Student: The target is a bacterial nucleotidyltransferase.

Its sequence: MRRDARAYLWDIQQAADAIMRFLDGFDPTTFAENELVYSAVERKFEIIGEALGQLAKVDPDLALRVPDMRDIIAFRNVLIHGYAGIEHRRVWDIAQSALPGLRTVVAELLGDLGR

The starting minibinder: QPSLRDNLRRLFSGSPVARRIMALHDRYPDDREAFFRLARRFLRELRRSGDFDGATRLALAAVGFLLFPDDPDELEAFIAEVFDELAR

Modelled complex:
Amino acid sequence: MRRDARAYLWDIQQAADAIMRFLDGFDPTTFAENELVYSAVERKFEIIGEALGQLAKVDPDLALRVPDMRDIIAFRNVLIHGYAGIEHRRVWDIAQSALPGLRTVVAELLGDLGR
Amino acid sequence: QPSLRDNLRRLFSGSPVARRIMALHDRYPDDREAFFRLARRFLRELRRSGDFDGATRLALAAVGFLLFPDDPDELEAFIAEVFDELAR
């Protein structure tokens, strides 16, 4: 259980950090025009949402400490089932609102678990 | 600055089909069963009408966002039920 929770948090951290690297050098307009980049970012958000959903199953108290946990999982559901209708510029806005808090807390939780 | 929730709701603003799901939810804010029943009927009608698979998928995502935001197993079961019934 604790080893599973740590692995999910690690997956979330790696995916969130990758999104930050992928977004570097872009603005909302250039991001929305680059299919390779927004596809990569969207895939990383799917990984994050899946790992958060699994974390909530194995350690719900820990998952509730992750900011916006329910909405990040909900975004994964939208990406899986509603991809064809998504304006990719909106994914930029979602990244800006979701990632800072997520990355901060996941790093804190991993540090706590590694002690 | 817009919250993550606000940005998620904006994903649906560009789709008339998804906006109808959002409006349906606003009409029944305290009656989850009525919303679910009517949304399910609407989605089945969309699928039956043919080439709206993309519109149907976004409307399904909107239902999932409103009803099962952190339960992907329930969302997948709902989708399977809707699409299986239409395949028969």

Tutor: All structures and binding effects here are computed predictions, not measurements.

Student: Relative to the starting design, is the D51V variant a tighter or a looser binder?

Tutor: Tighter, by prediction, so it becomes the working design. Neither aspartate nor valine at this loop position steadily touches the target, so the contacts don't explain the gain.

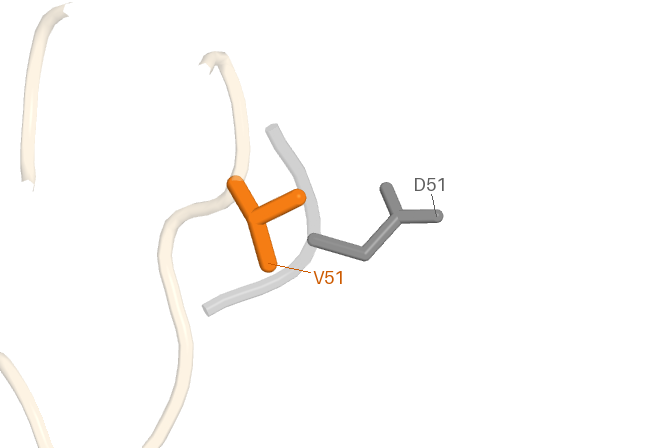
D51V, with the old side chain gray and the new one orange; target residues, blue in close-ups, are too distant to appear here. In every panel, a dashed line is a polar contact in that particular model; the text follows the consensus of the predictions, so the two can differ.

Student: Does E76D raise, lower or preserve binding?

Tutor: It lowers predicted binding sharply. Both acids hydrogen-bond from helix 5 to target H81, but aspartate is shorter and may pull the binder out of position. Binder L8 and L11 lose target I94, and binder P69 loses its backbone hydrogen bond to target A74.

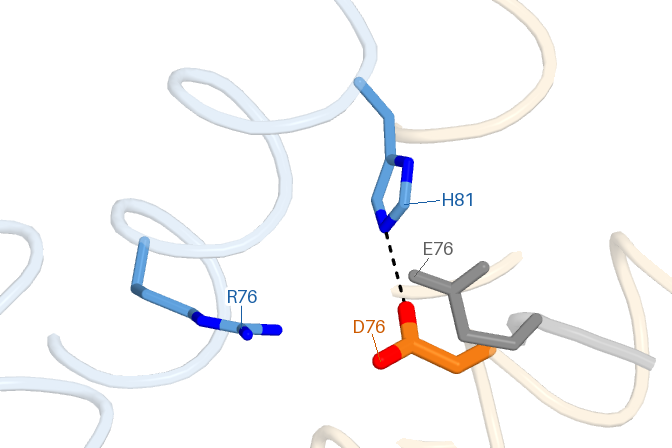
E76D beside target R76 and H81.

Student: Do R5K, F68Y and E76F together weaken binding?

Tutor: Yes, greatly, in the model. In helix 1, lysine keeps the salt bridge to target D71, while loop residue 68 loses a faint touch on target N77. Phenylalanine at 76 rests against target H81 without glutamate's hydrogen bond. No single mutation can be blamed.

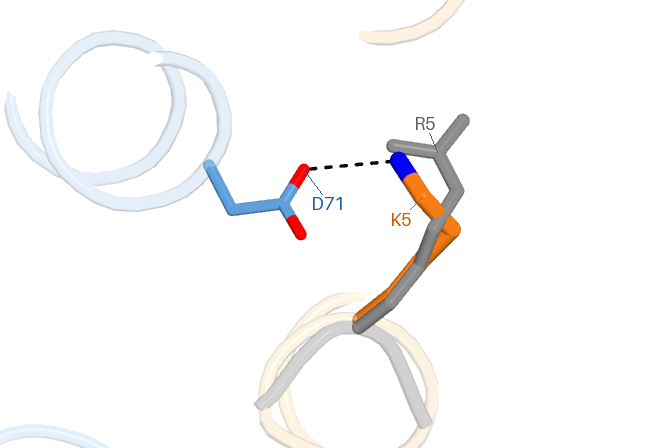
R5K beside target D71.

Student: Would Y28H, F65Y and L75Q make it bind any differently from the working design?

Tutor: Yes, it is predicted to bind much more strongly, and all three are kept. In helix 4, Y65 still lies against target A74 and now also packs against target D71 and hydrogen-bonds to it, a plausible benefit of the added hydroxyl. In helix 5, Q75 only grazes target A74 and N77, where leucine packed against N77 and H81. Loop residue 28 has no steady contact either way. The credit belongs to the set.

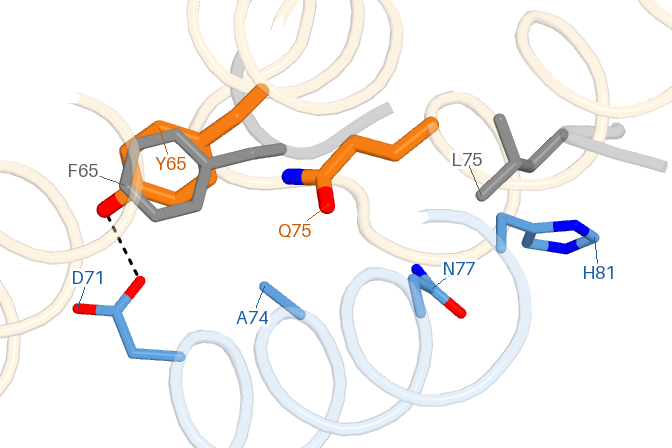
F65Y and L75Q with target D71, A74, N77 and H81.

Student: If we make P72A, do we lose affinity?

Tutor: Yes, predicted affinity falls steeply. This helix 5 proline sits against target R70 and I73, and its backbone hydrogen-bonds to target N77. Alanine holds none of these contacts, suggesting that the ring supplies both packing surface and rigidity.

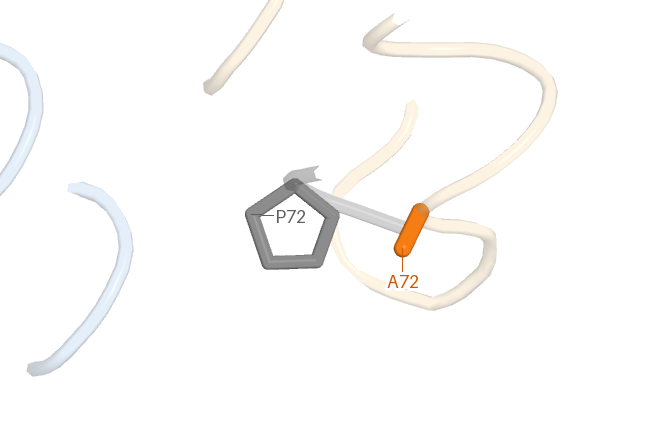
P72A, with the old binder laid onto the new pose and no target residue near enough to draw.

Student: Is the E76A variant tighter or looser than the working design?

Tutor: Neither; predicted affinity is about the same, and E76 stays. The glutamate now forms a salt bridge with target R76, whereas alanine just brushes target N77 and H81. That bridge apparently adds little.

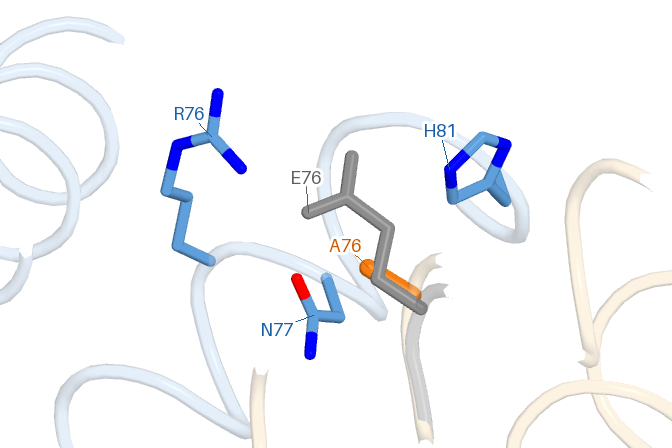
E76A with target R76, N77 and H81.

Student: Does L58I raise, lower or preserve binding?

Tutor: It lowers modelled binding greatly. Leucine in helix 4 rests on target G85, but isoleucine only skims target H81 and G82. The pose shifts, and binder Y65 loses its hydrogen bond to target D71. Branching next to the backbone may fit this surface poorly.

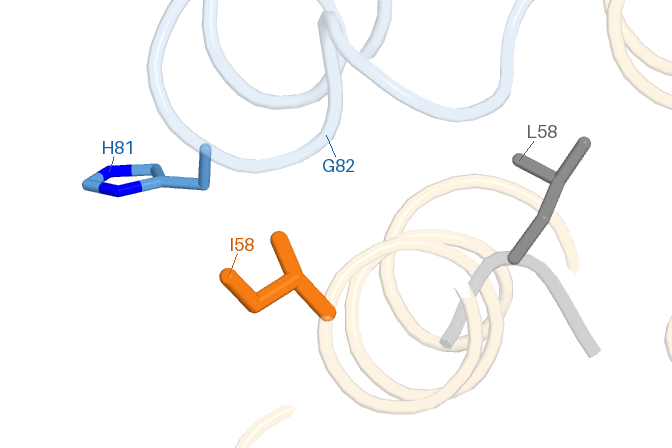
L58I near target H81 and G82, with the old binder laid onto the new pose.

Student: Do S15M, L58V and A61I weaken binding?

Tutor: Yes, the predicted loss is large. Loop residue M15 grazes target G85, residue 58 moves from target G85 to G82, and its helix 4 neighbour at 61 loses target V78. Again the pose shifts and binder Y65 lets go of target D71. Valine branches like isoleucine, which fits the same explanation without isolating it.

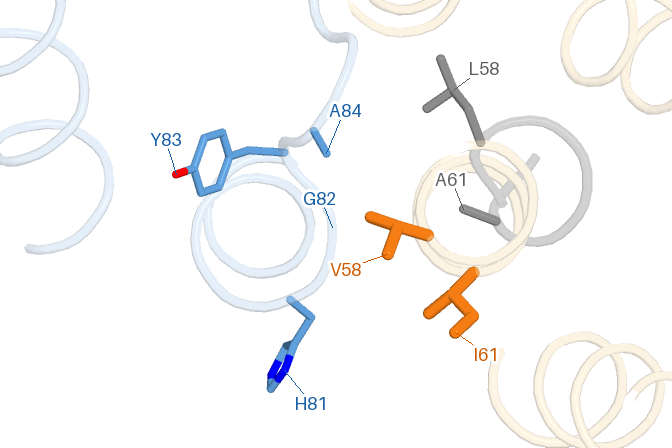
L58V and A61I near target H81, G82, Y83 and A84, with the old binder laid onto the new pose.

Student: Would F35L with E74A change binding at all?

Tutor: Yes, computed binding is stronger, and both join the working design. Neither position, in helices 3 and 5 respectively, has a steady target contact before or after, so the interface offers no explanation.

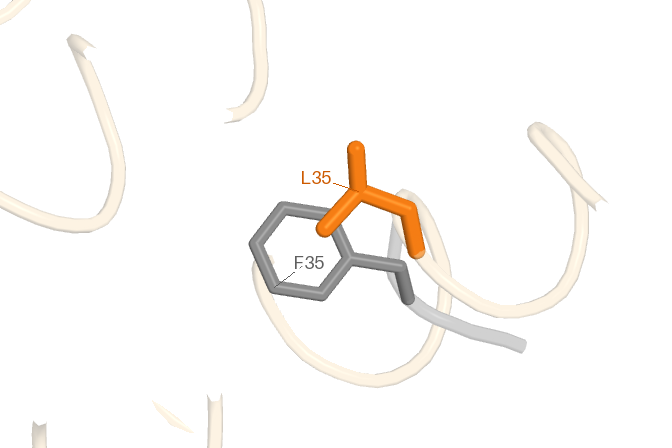
F35L, with no target residue near enough to draw.

Student: If we make P2K and L11Y, do we lose affinity?

Tutor: Yes, a great deal, by prediction. Loop residue 2 grazes target S97 either way. In helix 1, tyrosine meets the same target residues as leucine: F75, V78, I86, R90 and I94. However, binder L58 loses target G85. Perhaps this largely hydrophobic patch accommodates a bigger, more polar side chain poorly.

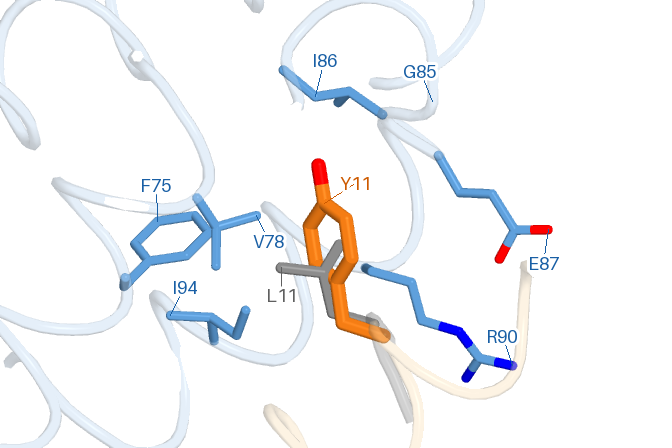
L11Y among target F75, V78, I86, R90 and I94.

Student: Is the variant with L4M, G54E and L58A tighter or looser?

Tutor: Much looser, in the model. In helix 1, methionine keeps target D68, D71, I72 and I94 but trades A98 for F75. In helix 4, E54 packs against target A84, which glycine only brushed, while A58 loses target G85. Binder N7 also loses its hydrogen bond to target D93. Any of these changes could contribute.

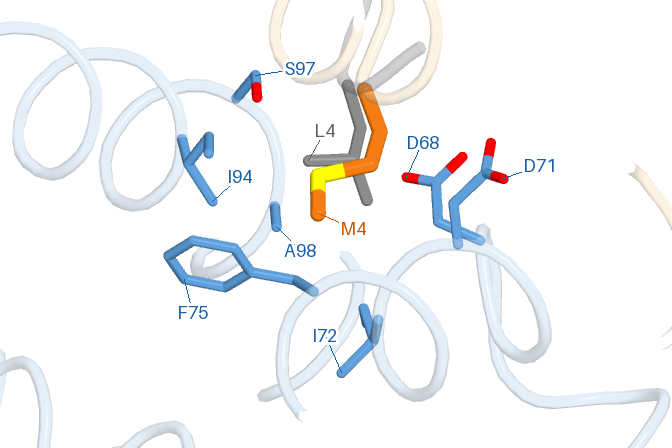
L4M among target D68, D71, I72, F75, I94 and A98.

Student: In the present working design, does P72A raise, lower or preserve binding?

Tutor: It again lowers predicted binding sharply. This time alanine keeps target I73 and the backbone bond to N77, but loses R70, and binder L58 comes off target G85. That hydrogen bond seems insufficient without the ring.

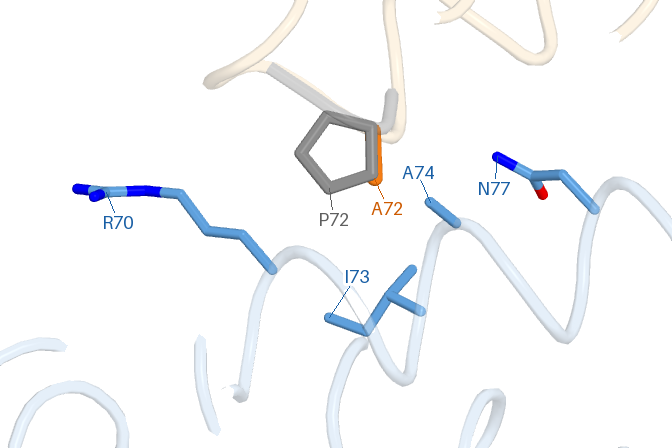
P72A with target R70, I73, A74 and N77.

Student: Do L4M and Q75A weaken binding?

Tutor: Yes, the prediction is far worse. L4 nestled among target D68, D71, I72, I94 and A98, while Q75 only grazed target A74 and N77. The variant cannot be placed reliably on the target, so its contacts and the cause are uncertain.

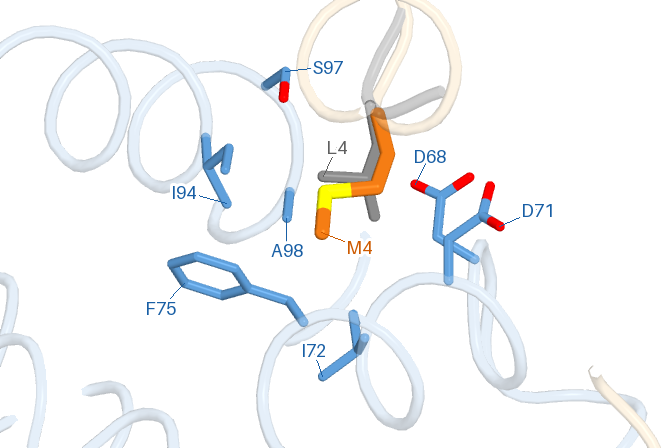
L4M with target D68, D71, I72, I94 and A98.

Student: Would L8I, P72L and F83V make it bind any differently?

Tutor: Yes, it is expected to bind much more weakly. In helix 1, I8 keeps target D71 and F75. L72 still meets target R70 and I73 but loses the backbone bond to N77, and in helix 5, V83 scarcely reaches target H81, where phenylalanine packed. Bulk alone may not replace proline, though three mutations blur the cause.

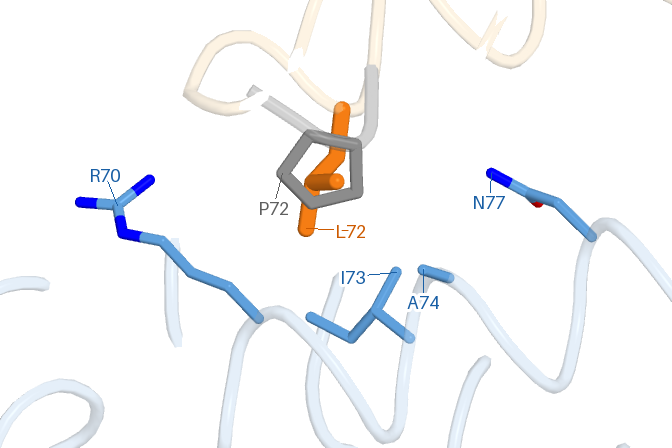
P72L with target R70, I73, A74 and N77.

Student: If we make P2L, R5D and P72A, do we lose affinity?

Tutor: Yes, computed affinity drops heavily. Residue 2 still just brushes target S97. Aspartate at 5 cannot form arginine's salt bridge to target D71, and A72 loses target R70. P72A is already costly alone, so the charge reversal's share is unclear.

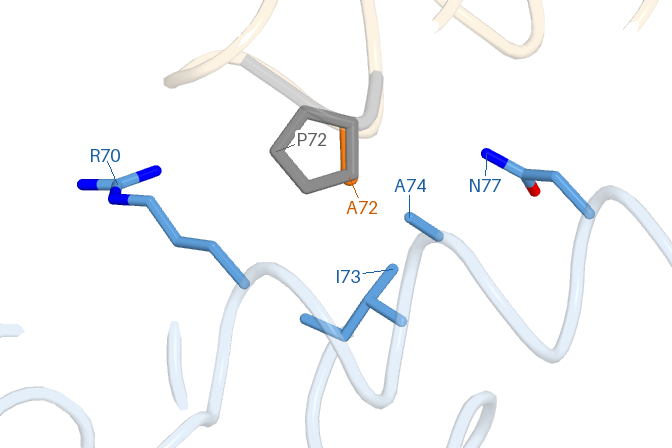
P72A beside target R70, I73, A74 and N77.

Student: Is the variant with P2M, L58F and F83E tighter or looser?

Tutor: Tighter, by prediction, and all three enter the working design. Where leucine met only target G85, F58 covers V78, G82, G85 and I86; a flat ring probably suits the backbone that glycines leave exposed. E83 keeps the packing against target H81 and adds a hydrogen bond, while residue 2 still grazes target S97. Binder R10 also gains a salt bridge to target D93, and binder Q75 a hydrogen bond to target N77. The mutations' contributions cannot be separated.

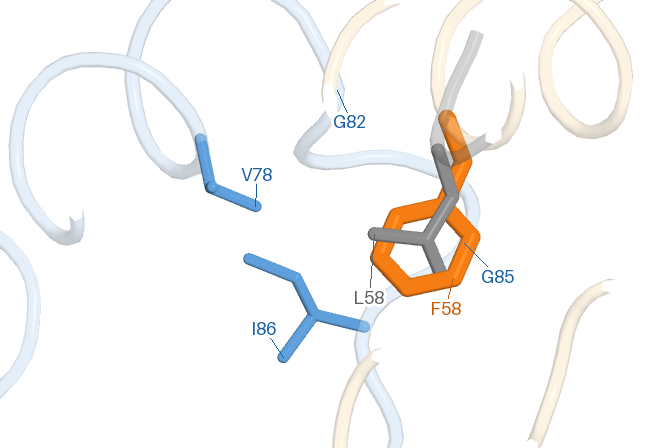
L58F with target V78, G82, G85 and I86.

Student: Do P69S and P72G raise, lower or preserve binding?

Tutor: They lower it greatly, in the model. Loop residue 69 swaps a faint touch on target D71 for one on R70. G72 merely skims target I73 and N77, giving up proline's packing and backbone bond. Removing two prolines may leave this stretch too flexible.

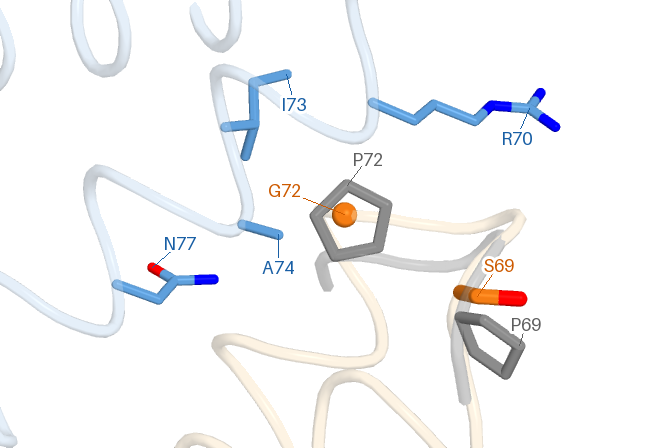
P72G and P69S with target R70, I73, A74 and N77.

Student: Do N7A, L35F and P69F weaken binding?

Tutor: Yes, the predicted loss is large, and no reliable pose emerges. In helix 1, N7 hydrogen-bonded to target S97 and the backbone of D93, which alanine's side chain cannot do. L35 had no steady contact and P69 only grazed target D71, so N7A is a plausible but unproven cause.

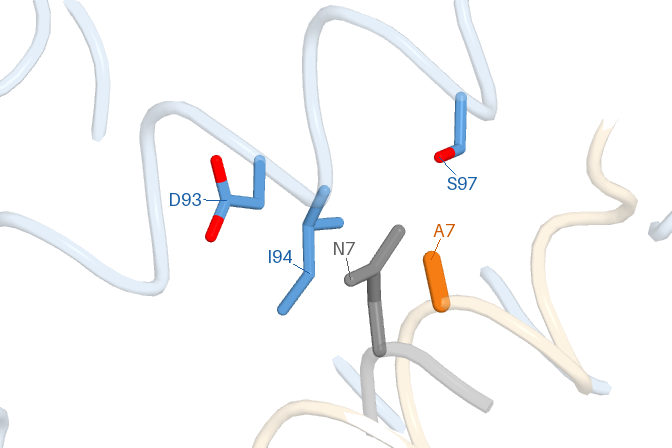
N7A with target D93, I94 and S97.

Student: Would R5E, F12Y and E83V make it bind any differently?

Tutor: Yes, far more weakly, by prediction. E5 puts a negative charge beside target D71, probably turning attraction into repulsion. In helix 1, Y12 rests on target V78 as phenylalanine did, while V83 loses target H81 altogether. Either lost polar contact could matter.

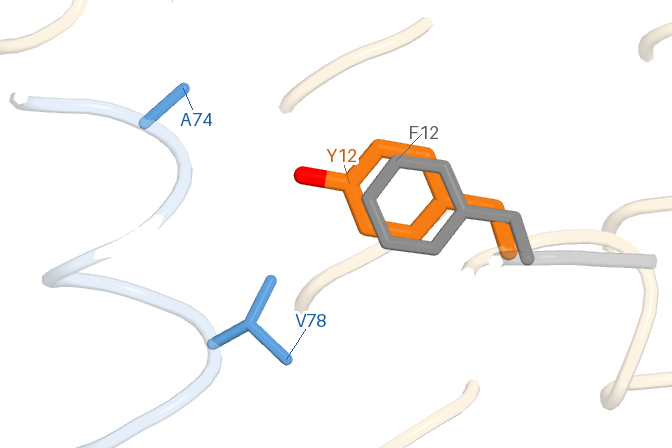
F12Y with target A74 and V78.

Student: Which design comes out best overall?

Tutor: The one carrying P2M, Y28H, F35L, D51V, L58F, F65Y, E74A, L75Q and F83E. It is predicted to bind far better than the start, with a confidently modelled interface.

Its sequence: QMSLRDNLRRLFSGSPVARRIMALHDRHPDDREALFRLARRFLRELRRSGVFDGATRFALAAVGYLLFPDDPDAQEAFIAEVEDELAR

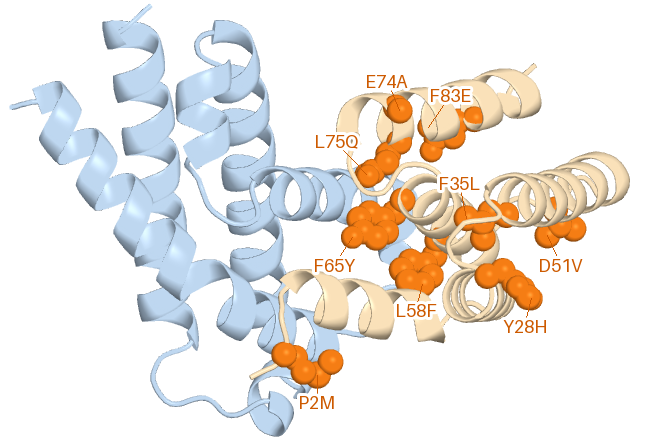
The final complex, with the target pale blue, the binder pale orange and side chains that differ from the start as orange spheres.

Student: What does this target want from a binder?

Tutor: The predictions favor a hydrophobic face on binder helix 1, with L4, L8, L11 and F12 covering target I72, F75, V78, I86 and I94. Polar partners flank it: a positive residue at 5 for target D71, asparagine at 7 for target D93 and S97, and arginine at 10 for target D93.

On helix 4 they favor phenylalanine at 58 over target G82 and G85, and tyrosine at 65 reaching target D71. On helix 5 they favor proline at 72 against target R70, I73 and N77, glutamine at 75 for target N77, and I79 and E83 against target H81. Many of these preferences rest on contacts or grouped mutations; proline at 72 has the most direct support.

The clearest things to avoid are replacing that proline, isoleucine at 58, and aspartate at 76, although alanine is tolerated there. Less directly, the predictions argue against valine or alanine at 58, an acid at 5, methionine at 4, alanine at 7, tyrosine at 11 and valine at 83.